Student: The target is a lipocalin-like domain-containing protein from Bacteroidota.

Target sequence: MALLVLSLVACESDDPSENPVAIRDKYLGQWNVTENTGINHPQFYQVNIVAGDADDEIVIEGLYNEVNSKVVALVSGTQLSIPNQNSAGISYVGSGTANADYSQIALSFTANDGSGPDQIEAVLVP

Starting nanobody, numbered sequentially: QVQLQESGGGLVQAGGSLRLSCAASGTIFSSDMMGWYRQAPGKERELVASIYSDGRAEYADSVKGRFTISRDNAKNTVYLQMNSLKPEDTAVYYCAVIDQEERTGRLRIDYWGQGTQVTVSS

Predicted starting complex, target first:
Amino acid sequence: MALLVLSLVACESDDPSENPVAIRDKYLGQWNVTENTGINHPQFYQVNIVAGDADDEIVIEGLYNEVNSKVVALVSGTQLSIPNQNSAGISYVGSGTANADYSQIALSFTANDGSGPDQIEAVLVP
Amino acid sequence: QVQLQESGGGLVQAGGSLRLSCAASGTIFSSDMMGWYRQAPGKERELVASIYSDGRAEYADSVKGRFTISRDNAKNTVYLQMNSLKPEDTAVYYCAVIDQEERTGRLRIDYWGQGTQVTVSS
Repeated sequence: MALLVLSLVACESDDPSENPVAIRDKYLGQWNVTENTGINHPQFYQVNIVAGDADDEIVIEGLYNEVNSKVVALVSGTQLSIPNQNSAGISYVGSGTANADYSQIALSFTANDGSGPDQIEAVLVP
Repeated sequence: QVQLQESGGGLVQAGGSLRLSCAASGTIFSSDMMGWYRQAPGKERELVASIYSDGRAEYADSVKGRFTISRDNAKNTVYLQMNSLKPEDTAVYYCAVIDQEERTGRLRIDYWGQGTQVTVSS
């Protein structure tokens, strides 16, 4: 008698090119940031994205043009989530979406450096 | 209100030189940085050079050794001397006032100039 297995694990992905680390690694490298909204838009700077500790984590270094910021984002395919966190005296929360070939990220976040929330819509390109 | 007015742009042959000026008017001339940005057609606006009120300067790698930023605090004016110009230096050049947050160290552009065109022909 075949047991009905709830395929809790079997429906995610078993394609090696789509494993969590392979997807997460598509984000790594230097990105040019344009902030299109916010109190002082437009803003232009570079960030470096490195691997985080978990397989689905990246760390965005230099976000909000603060050289000491290290902002963790969680990767799910083309979707990014920025949990509420603090880095270098600034609080961050937000989300993002990469395009299909991971050559552009639309990032939406709120930063608060102590002077109130600043709502940012940014575009990242390599 | 602070207003920034760039001048000195124009057409120049490769290998040539231009000197850009940016005069600031208004009441805000903080202890922060001033800088030059540029935007080539179809490209993102990028930092070229910045200078603190004390004269320390920083440069993009692409212009190091060719461009020199300087400032005259008595005239509230910043300059960009551009030597050995290349076609890839063709862009609209923008002057900017850059604030540095004391608590965090975050950099933010508070004011932009309207831009001056630099065109380097081969």

All structures and binding changes here are computed predictions, not measurements.

In the binder's CDR3, Arg108 rests against target Asn40, while Ile109 lies against target Gln43 and makes a backbone hydrogen bond to it. Does Arg108 to Ser with Ile109 to Asn improve or worsen binding?

Tutor: It greatly worsens predicted binding, and no reliable pose emerges. The smaller polar side chains may give up useful packing, though their effects can't be separated.

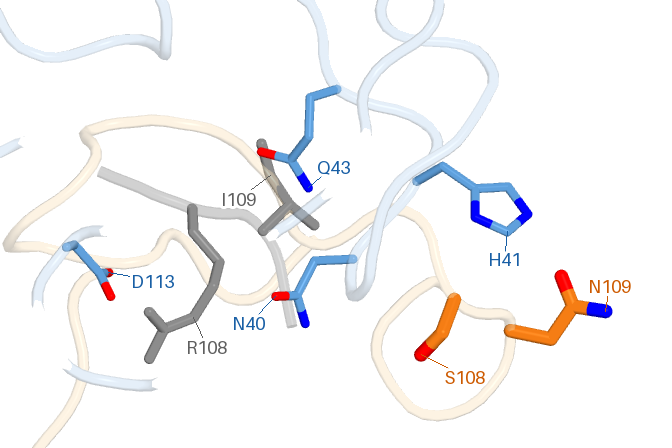
Arg108 to Ser and Ile109 to Asn on the earlier pose, with old side chains gray, new ones orange, and target residues, including Asn40 and Gln43, blue. The close-ups each come from a single predicted structure, whose polar contacts are dashed; only those that persist from model to model count as bonds in the text.

Student: Gly105 grazes target Glu66, and Arg106 lies against target Tyr64 and hydrogen-bonds to its backbone. With Gly105 to Lys, Arg106 to Lys and Ile109 to Tyr, should we expect improvement?

Tutor: No, expect a steep decline, with the binder's placement uncertain. Lysine keeps arginine's charge but lacks its flat guanidinium group, which may matter beside target Tyr64.

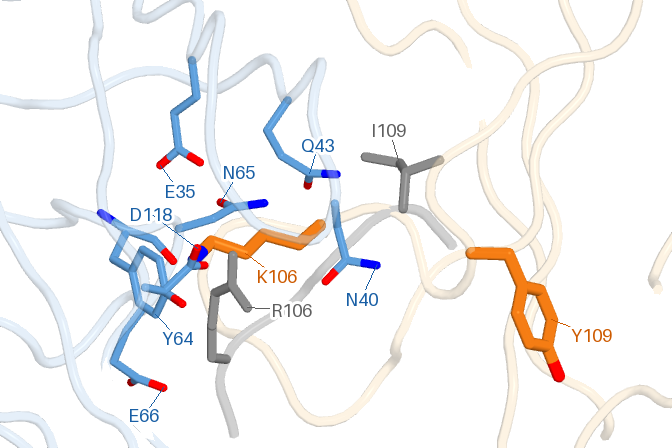
Arg106 to Lys and Ile109 to Tyr on the earlier pose, near target Gln43, Tyr64 and Glu66.

Student: Arg103 hydrogen-bonds to the backbones of target Gly89 and Asp113, and Thr104 leans on target Ile90. Do Arg103 to Met, Thr104 to Val and Arg106 to Asn leave binding unchanged?

Tutor: No, predicted binding drops sharply, without a dependable pose. Removing both arginines plausibly costs their bonds to the target backbone.

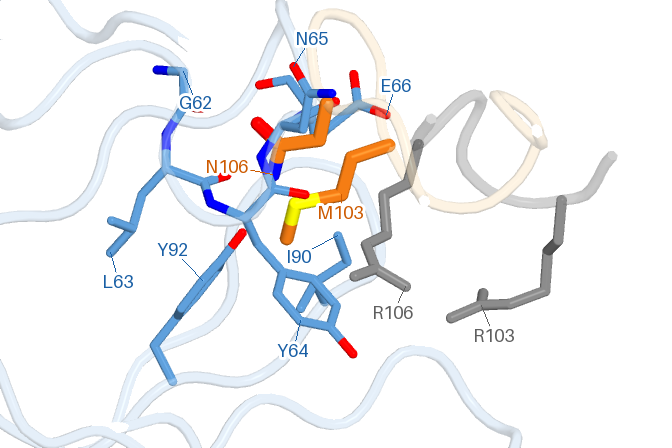
Arg103 to Met and Arg106 to Asn on the earlier pose, near target Tyr64 and Ile90.

Student: Does Arg103 to Tyr, by target Gly89, help or hurt when paired with Ile109 to Thr, by target Gln43?

Tutor: It hurts predicted binding badly, and the new contacts are uncertain. Tyrosine may not replace arginine's bonds, and threonine offers less nonpolar surface than isoleucine.

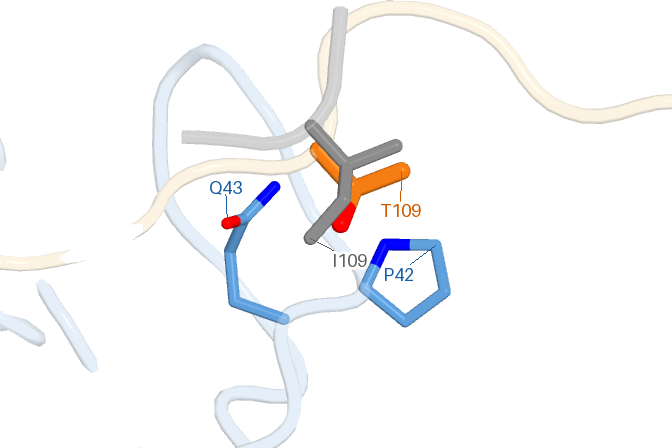
Ile109 to Thr on the earlier pose, beside target Pro42 and Gln43.

Student: Ala57 in CDR2 has no steady target contact, and Asp110 only brushes target Asn40. Should we expect a gain from Ala57 to Thr, Ile109 to Val and Asp110 to Asn?

Tutor: Yes, improvement is expected, and this becomes the working design. Asn110 hydrogen-bonds to target Asn40, Val109 keeps the backbone bond to target Gln43 without the packing, and Thr57 makes no lasting contact. An amide can both donate and accept hydrogen bonds, which may suit target Asn40, but no change is isolated here.

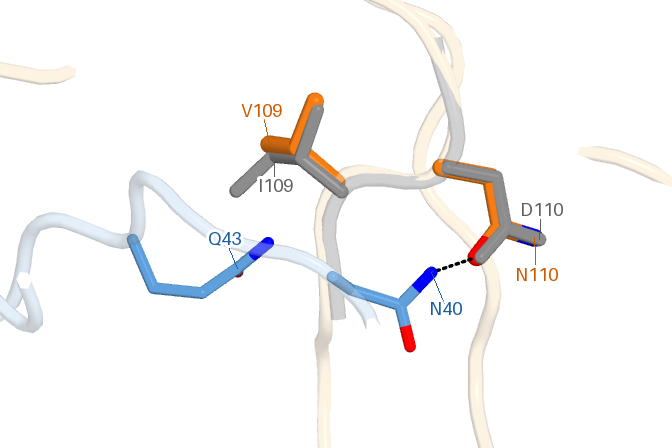
Ile109 to Val and Asp110 to Asn, with target Asn40 and Gln43.

Student: Arg108 still rests on target Asn40, with Val109 bonded to target Gln43. Is binding unchanged by Arg108 to Ile and Val109 to Ile?

Tutor: No, computed binding falls a long way, and no convincing pose forms. The starting design accommodates Ile109, so suspicion falls on position 108, where a short, branched hydrocarbon may suit the target's polar Asn40 poorly.

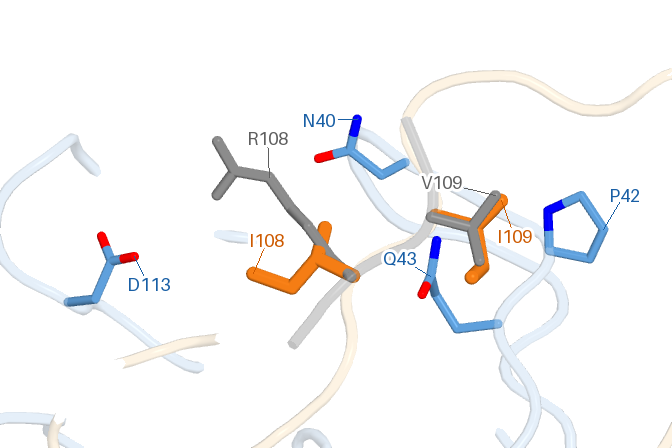
Arg108 to Ile and Val109 to Ile on the earlier pose, near target Asn40 and Gln43.

Student: Arg103 bonds to target Gly89 and Asp113, and Asn110 to target Asn40. Is Arg103 to Tyr with Asn110 to Ser better or worse?

Tutor: Far worse in the prediction, with no trustworthy pose. Both designs containing Tyr103 fare badly, though serine may also be too short to reach target Asn40.

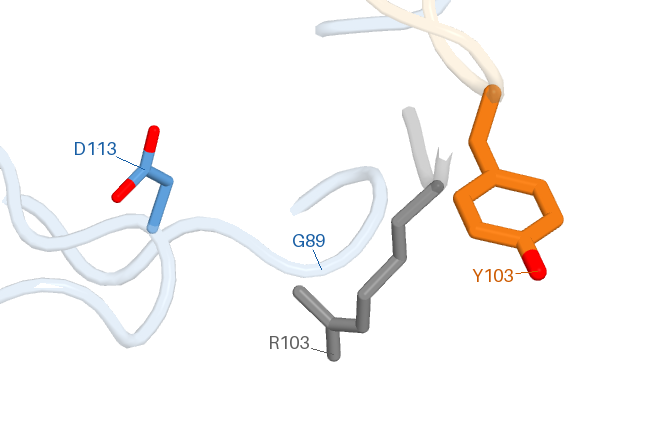
Arg103 to Tyr on the earlier pose, beside target Gly89 and Asp113.

Student: Ile98, early in CDR3, has no stable contact with the target. If we introduce Ile98 to Gly along with Val109 to Ile, by target Gln43, should the binder improve?

Tutor: Yes, a large improvement is expected, and both changes join the working design. Gly98 makes no steady contact and Ile109 keeps the backbone bond to target Gln43, but Arg106 gains another hydrogen bond to target Tyr64. Glycine's flexibility might let the loop settle better, although the local contacts don't explain the gain and either change could contribute.

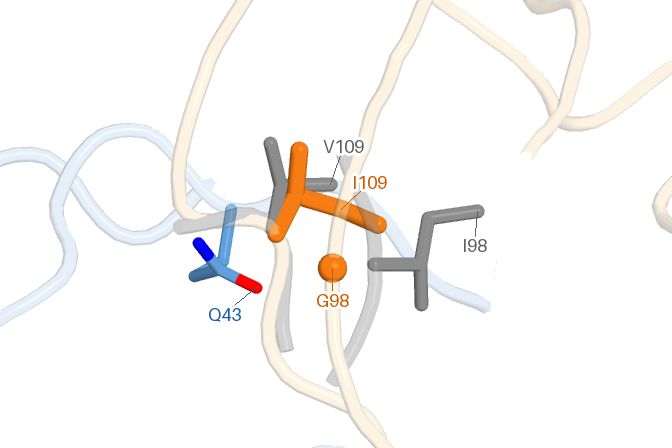
Ile98 to Gly and Val109 to Ile, with target Gln43.

Student: Phe29 and Ser31 in CDR1 and Gln100 in CDR3 all lack steady target contacts. Do Phe29 to Ser, Ser31 to Ile and Gln100 to Lys leave binding as it is?

Tutor: No, predicted binding goes down. The new residues don't engage the target either, yet Arg106 loses its added bond to target Tyr64 and its packing against target Glu66. That suggests an indirect effect on loop shape.

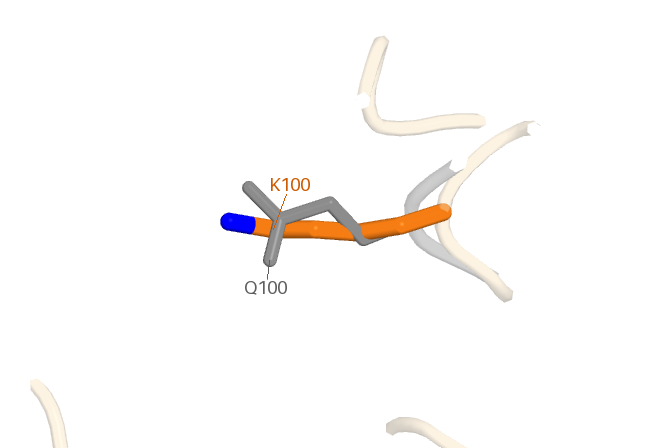
Gln100 to Lys, with no target residue near enough to draw.

Student: Glu101, like Ser31 and Gly98, has no consistent partner on the target. Do Ser31 to Ile, Gly98 to Ile and Glu101 to Leu improve or worsen things?

Tutor: They worsen modelled binding severely, leaving the pose unresolved. That fits a role for Gly98, but Ile31 now appears in two losing designs, and Leu101 may contribute too.

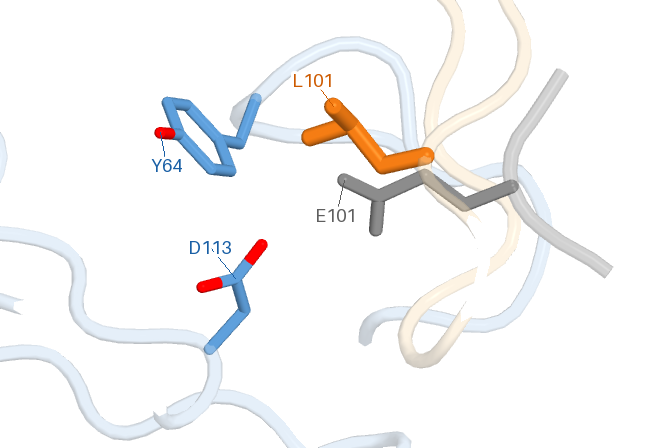
Glu101 to Leu on the earlier pose, near target Tyr64 and Asp113.

Student: Leu107 hydrogen-bonds through its backbone to target Asn65, Arg108 meets target Asn40, and Glu102 has no regular contact. Should Glu102 to Gln, Leu107 to Arg and Arg108 to Gln help?

Tutor: No, expect a large decline. Arg107 keeps the backbone bonds and Gln102 stays unengaged, but Gln108 only skims target Asn40 and Gln43. The binder's framework Glu44 also loses its packing against target Asn32. Losing arginine's reach at 108 is a plausible cause, consistent with the serine and isoleucine designs.

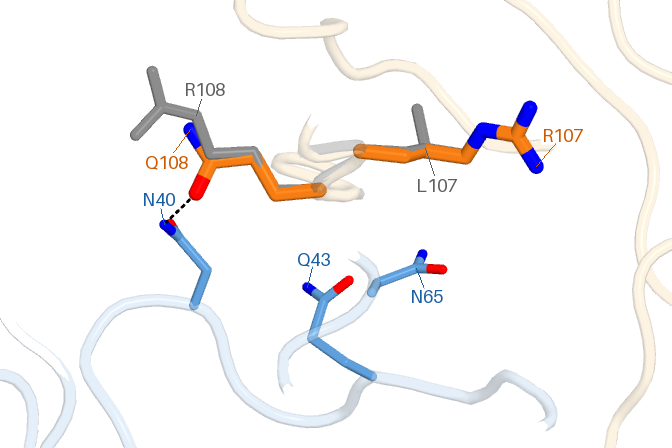
Leu107 to Arg and Arg108 to Gln, with target Asn40, Gln43 and Asn65.

Student: Thr104 sits against target Ile90, and Gly105 lightly touches target Asn65 and Glu66. Does binding hold steady with Thr104 to Gly and Gly105 to Pro?

Tutor: No, it is predicted to fall steeply. The pose shifts, and both new residues merely graze target Glu66. Glycine has no side chain to offer target Ile90, and proline may force an unsuitable turn.

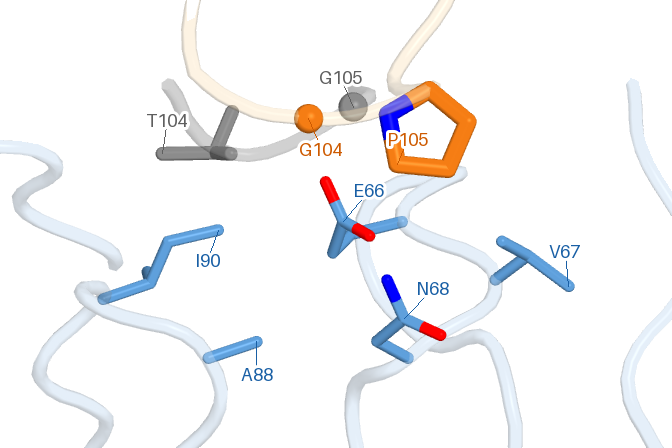
Thr104 to Gly and Gly105 to Pro, near target Glu66 and Ile90.

Student: Thr104, Arg106 and Ile109 meet target Ile90, Tyr64 and Gln43, respectively. Do Thr104 to Val, Arg106 to Lys and Ile109 to Leu strengthen or weaken binding?

Tutor: They greatly weaken predicted binding, and the binder can't be placed with confidence. Each swap is conservative, but together they remove a hydroxyl, a guanidinium and a branch near the backbone. As with the earlier Lys106 design, charge alone may be insufficient.

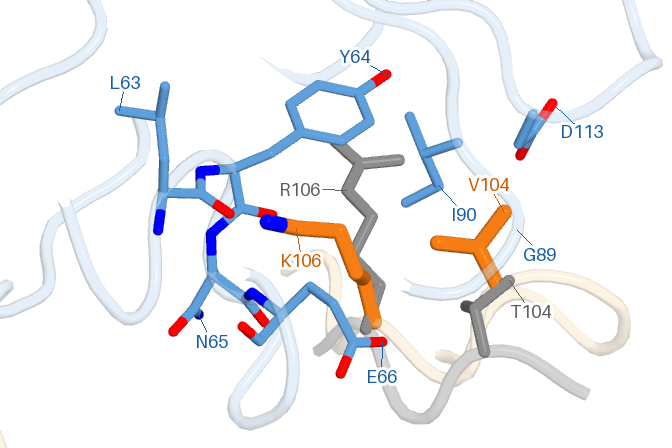
Thr104 to Val and Arg106 to Lys on the earlier pose, near target Tyr64, Glu66 and Ile90.

Student: Tyr52 in CDR2 has no persistent target contact, while Asn110 bonds to target Asn40. Should we expect improvement from Tyr52 to Thr and Asn110 to Asp?

Tutor: No, expect a major decline. Thr52 makes no steady contact, and Asp110 loses the hydrogen bond, just brushing target Asn40. This supports a preference for the amide at 110, though an indirect effect from position 52 remains possible.

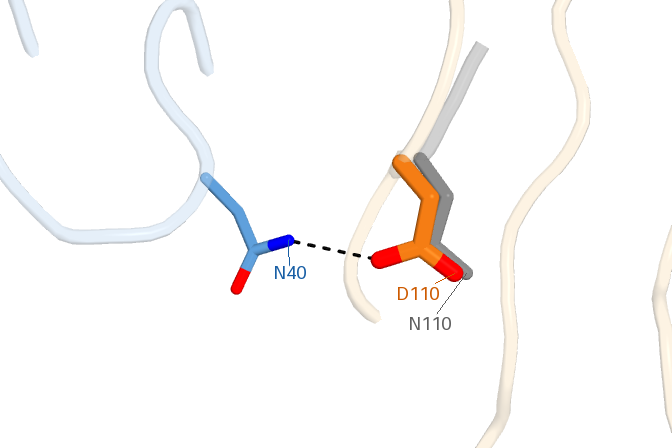
Asn110 to Asp, beside target Asn40.

Student: Gly105 skims target Asn65 and Glu66, and Ile109 bonds to target Gln43. Do Gly105 to Tyr and Ile109 to Asn leave binding unchanged?

Tutor: No, computed binding goes far down, with no reliable pose. Position 105 may need glycine's small size or flexibility, and 109 may prefer a branched nonpolar side chain, even though its hydrogen bond uses the backbone.

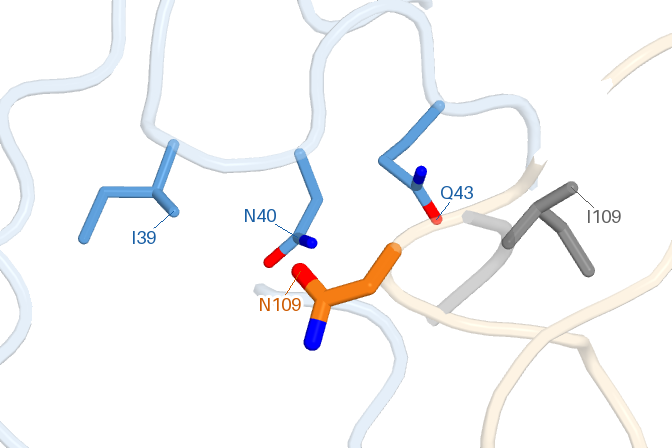
Ile109 to Asn on the earlier pose, near target Ile39, Asn40 and Gln43.

Student: Which design comes out best overall?

Tutor: The working design carrying Ala57 to Thr, Ile98 to Gly and Asp110 to Asn, with isoleucine restored at 109. It is predicted to bind far better than the start, and its interface is modelled with confidence.

Final sequence: QVQLQESGGGLVQAGGSLRLSCAASGTIFSSDMMGWYRQAPGKERELVASIYSDGRTEYADSVKGRFTISRDNAKNTVYLQMNSLKPEDTAVYYCAVGDQEERTGRLRINYWGQGTQVTVSS

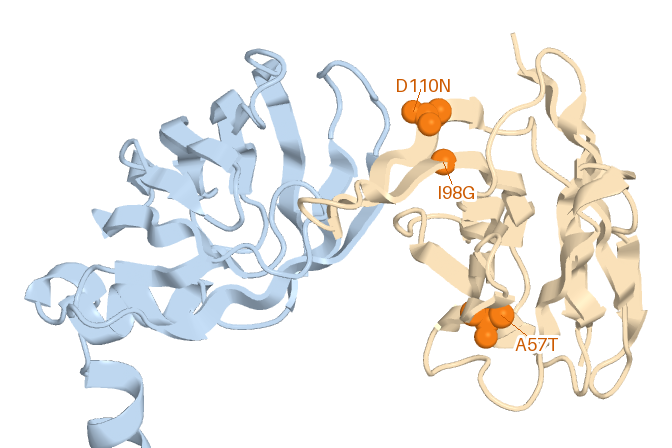
The final complex, with the target pale blue, the binder pale orange and side chains that differ from the start as orange spheres.

Student: What does this target want from a binder?

Tutor: The predictions favor a CDR3 that meets the target's largely polar surface with hydrogen bonds and close packing. That means threonine at 104 against target Ile90, arginine at 106 against target Tyr64 and Glu66, and both a long arginine at 108 and a neutral amide at 110 beside target Asn40. Leu107 and Ile109 supply backbone bonds to target Asn65 and Gln43.

The framework contributes too, although no design varies it: Glu44 meets target Asn32, Thr34 and Val125, Arg45 lies against target Phe44, and Trp112 contacts target Pro42 and Phe44.

The predictions also favor keeping glycine at 98 and 105, and isoleucine or valine at 109. They argue against replacing Arg106 or Arg108, and against replacing Arg103, even though it isn't among the final contacts. Since every design combines changes, each of these single-position preferences remains an inference.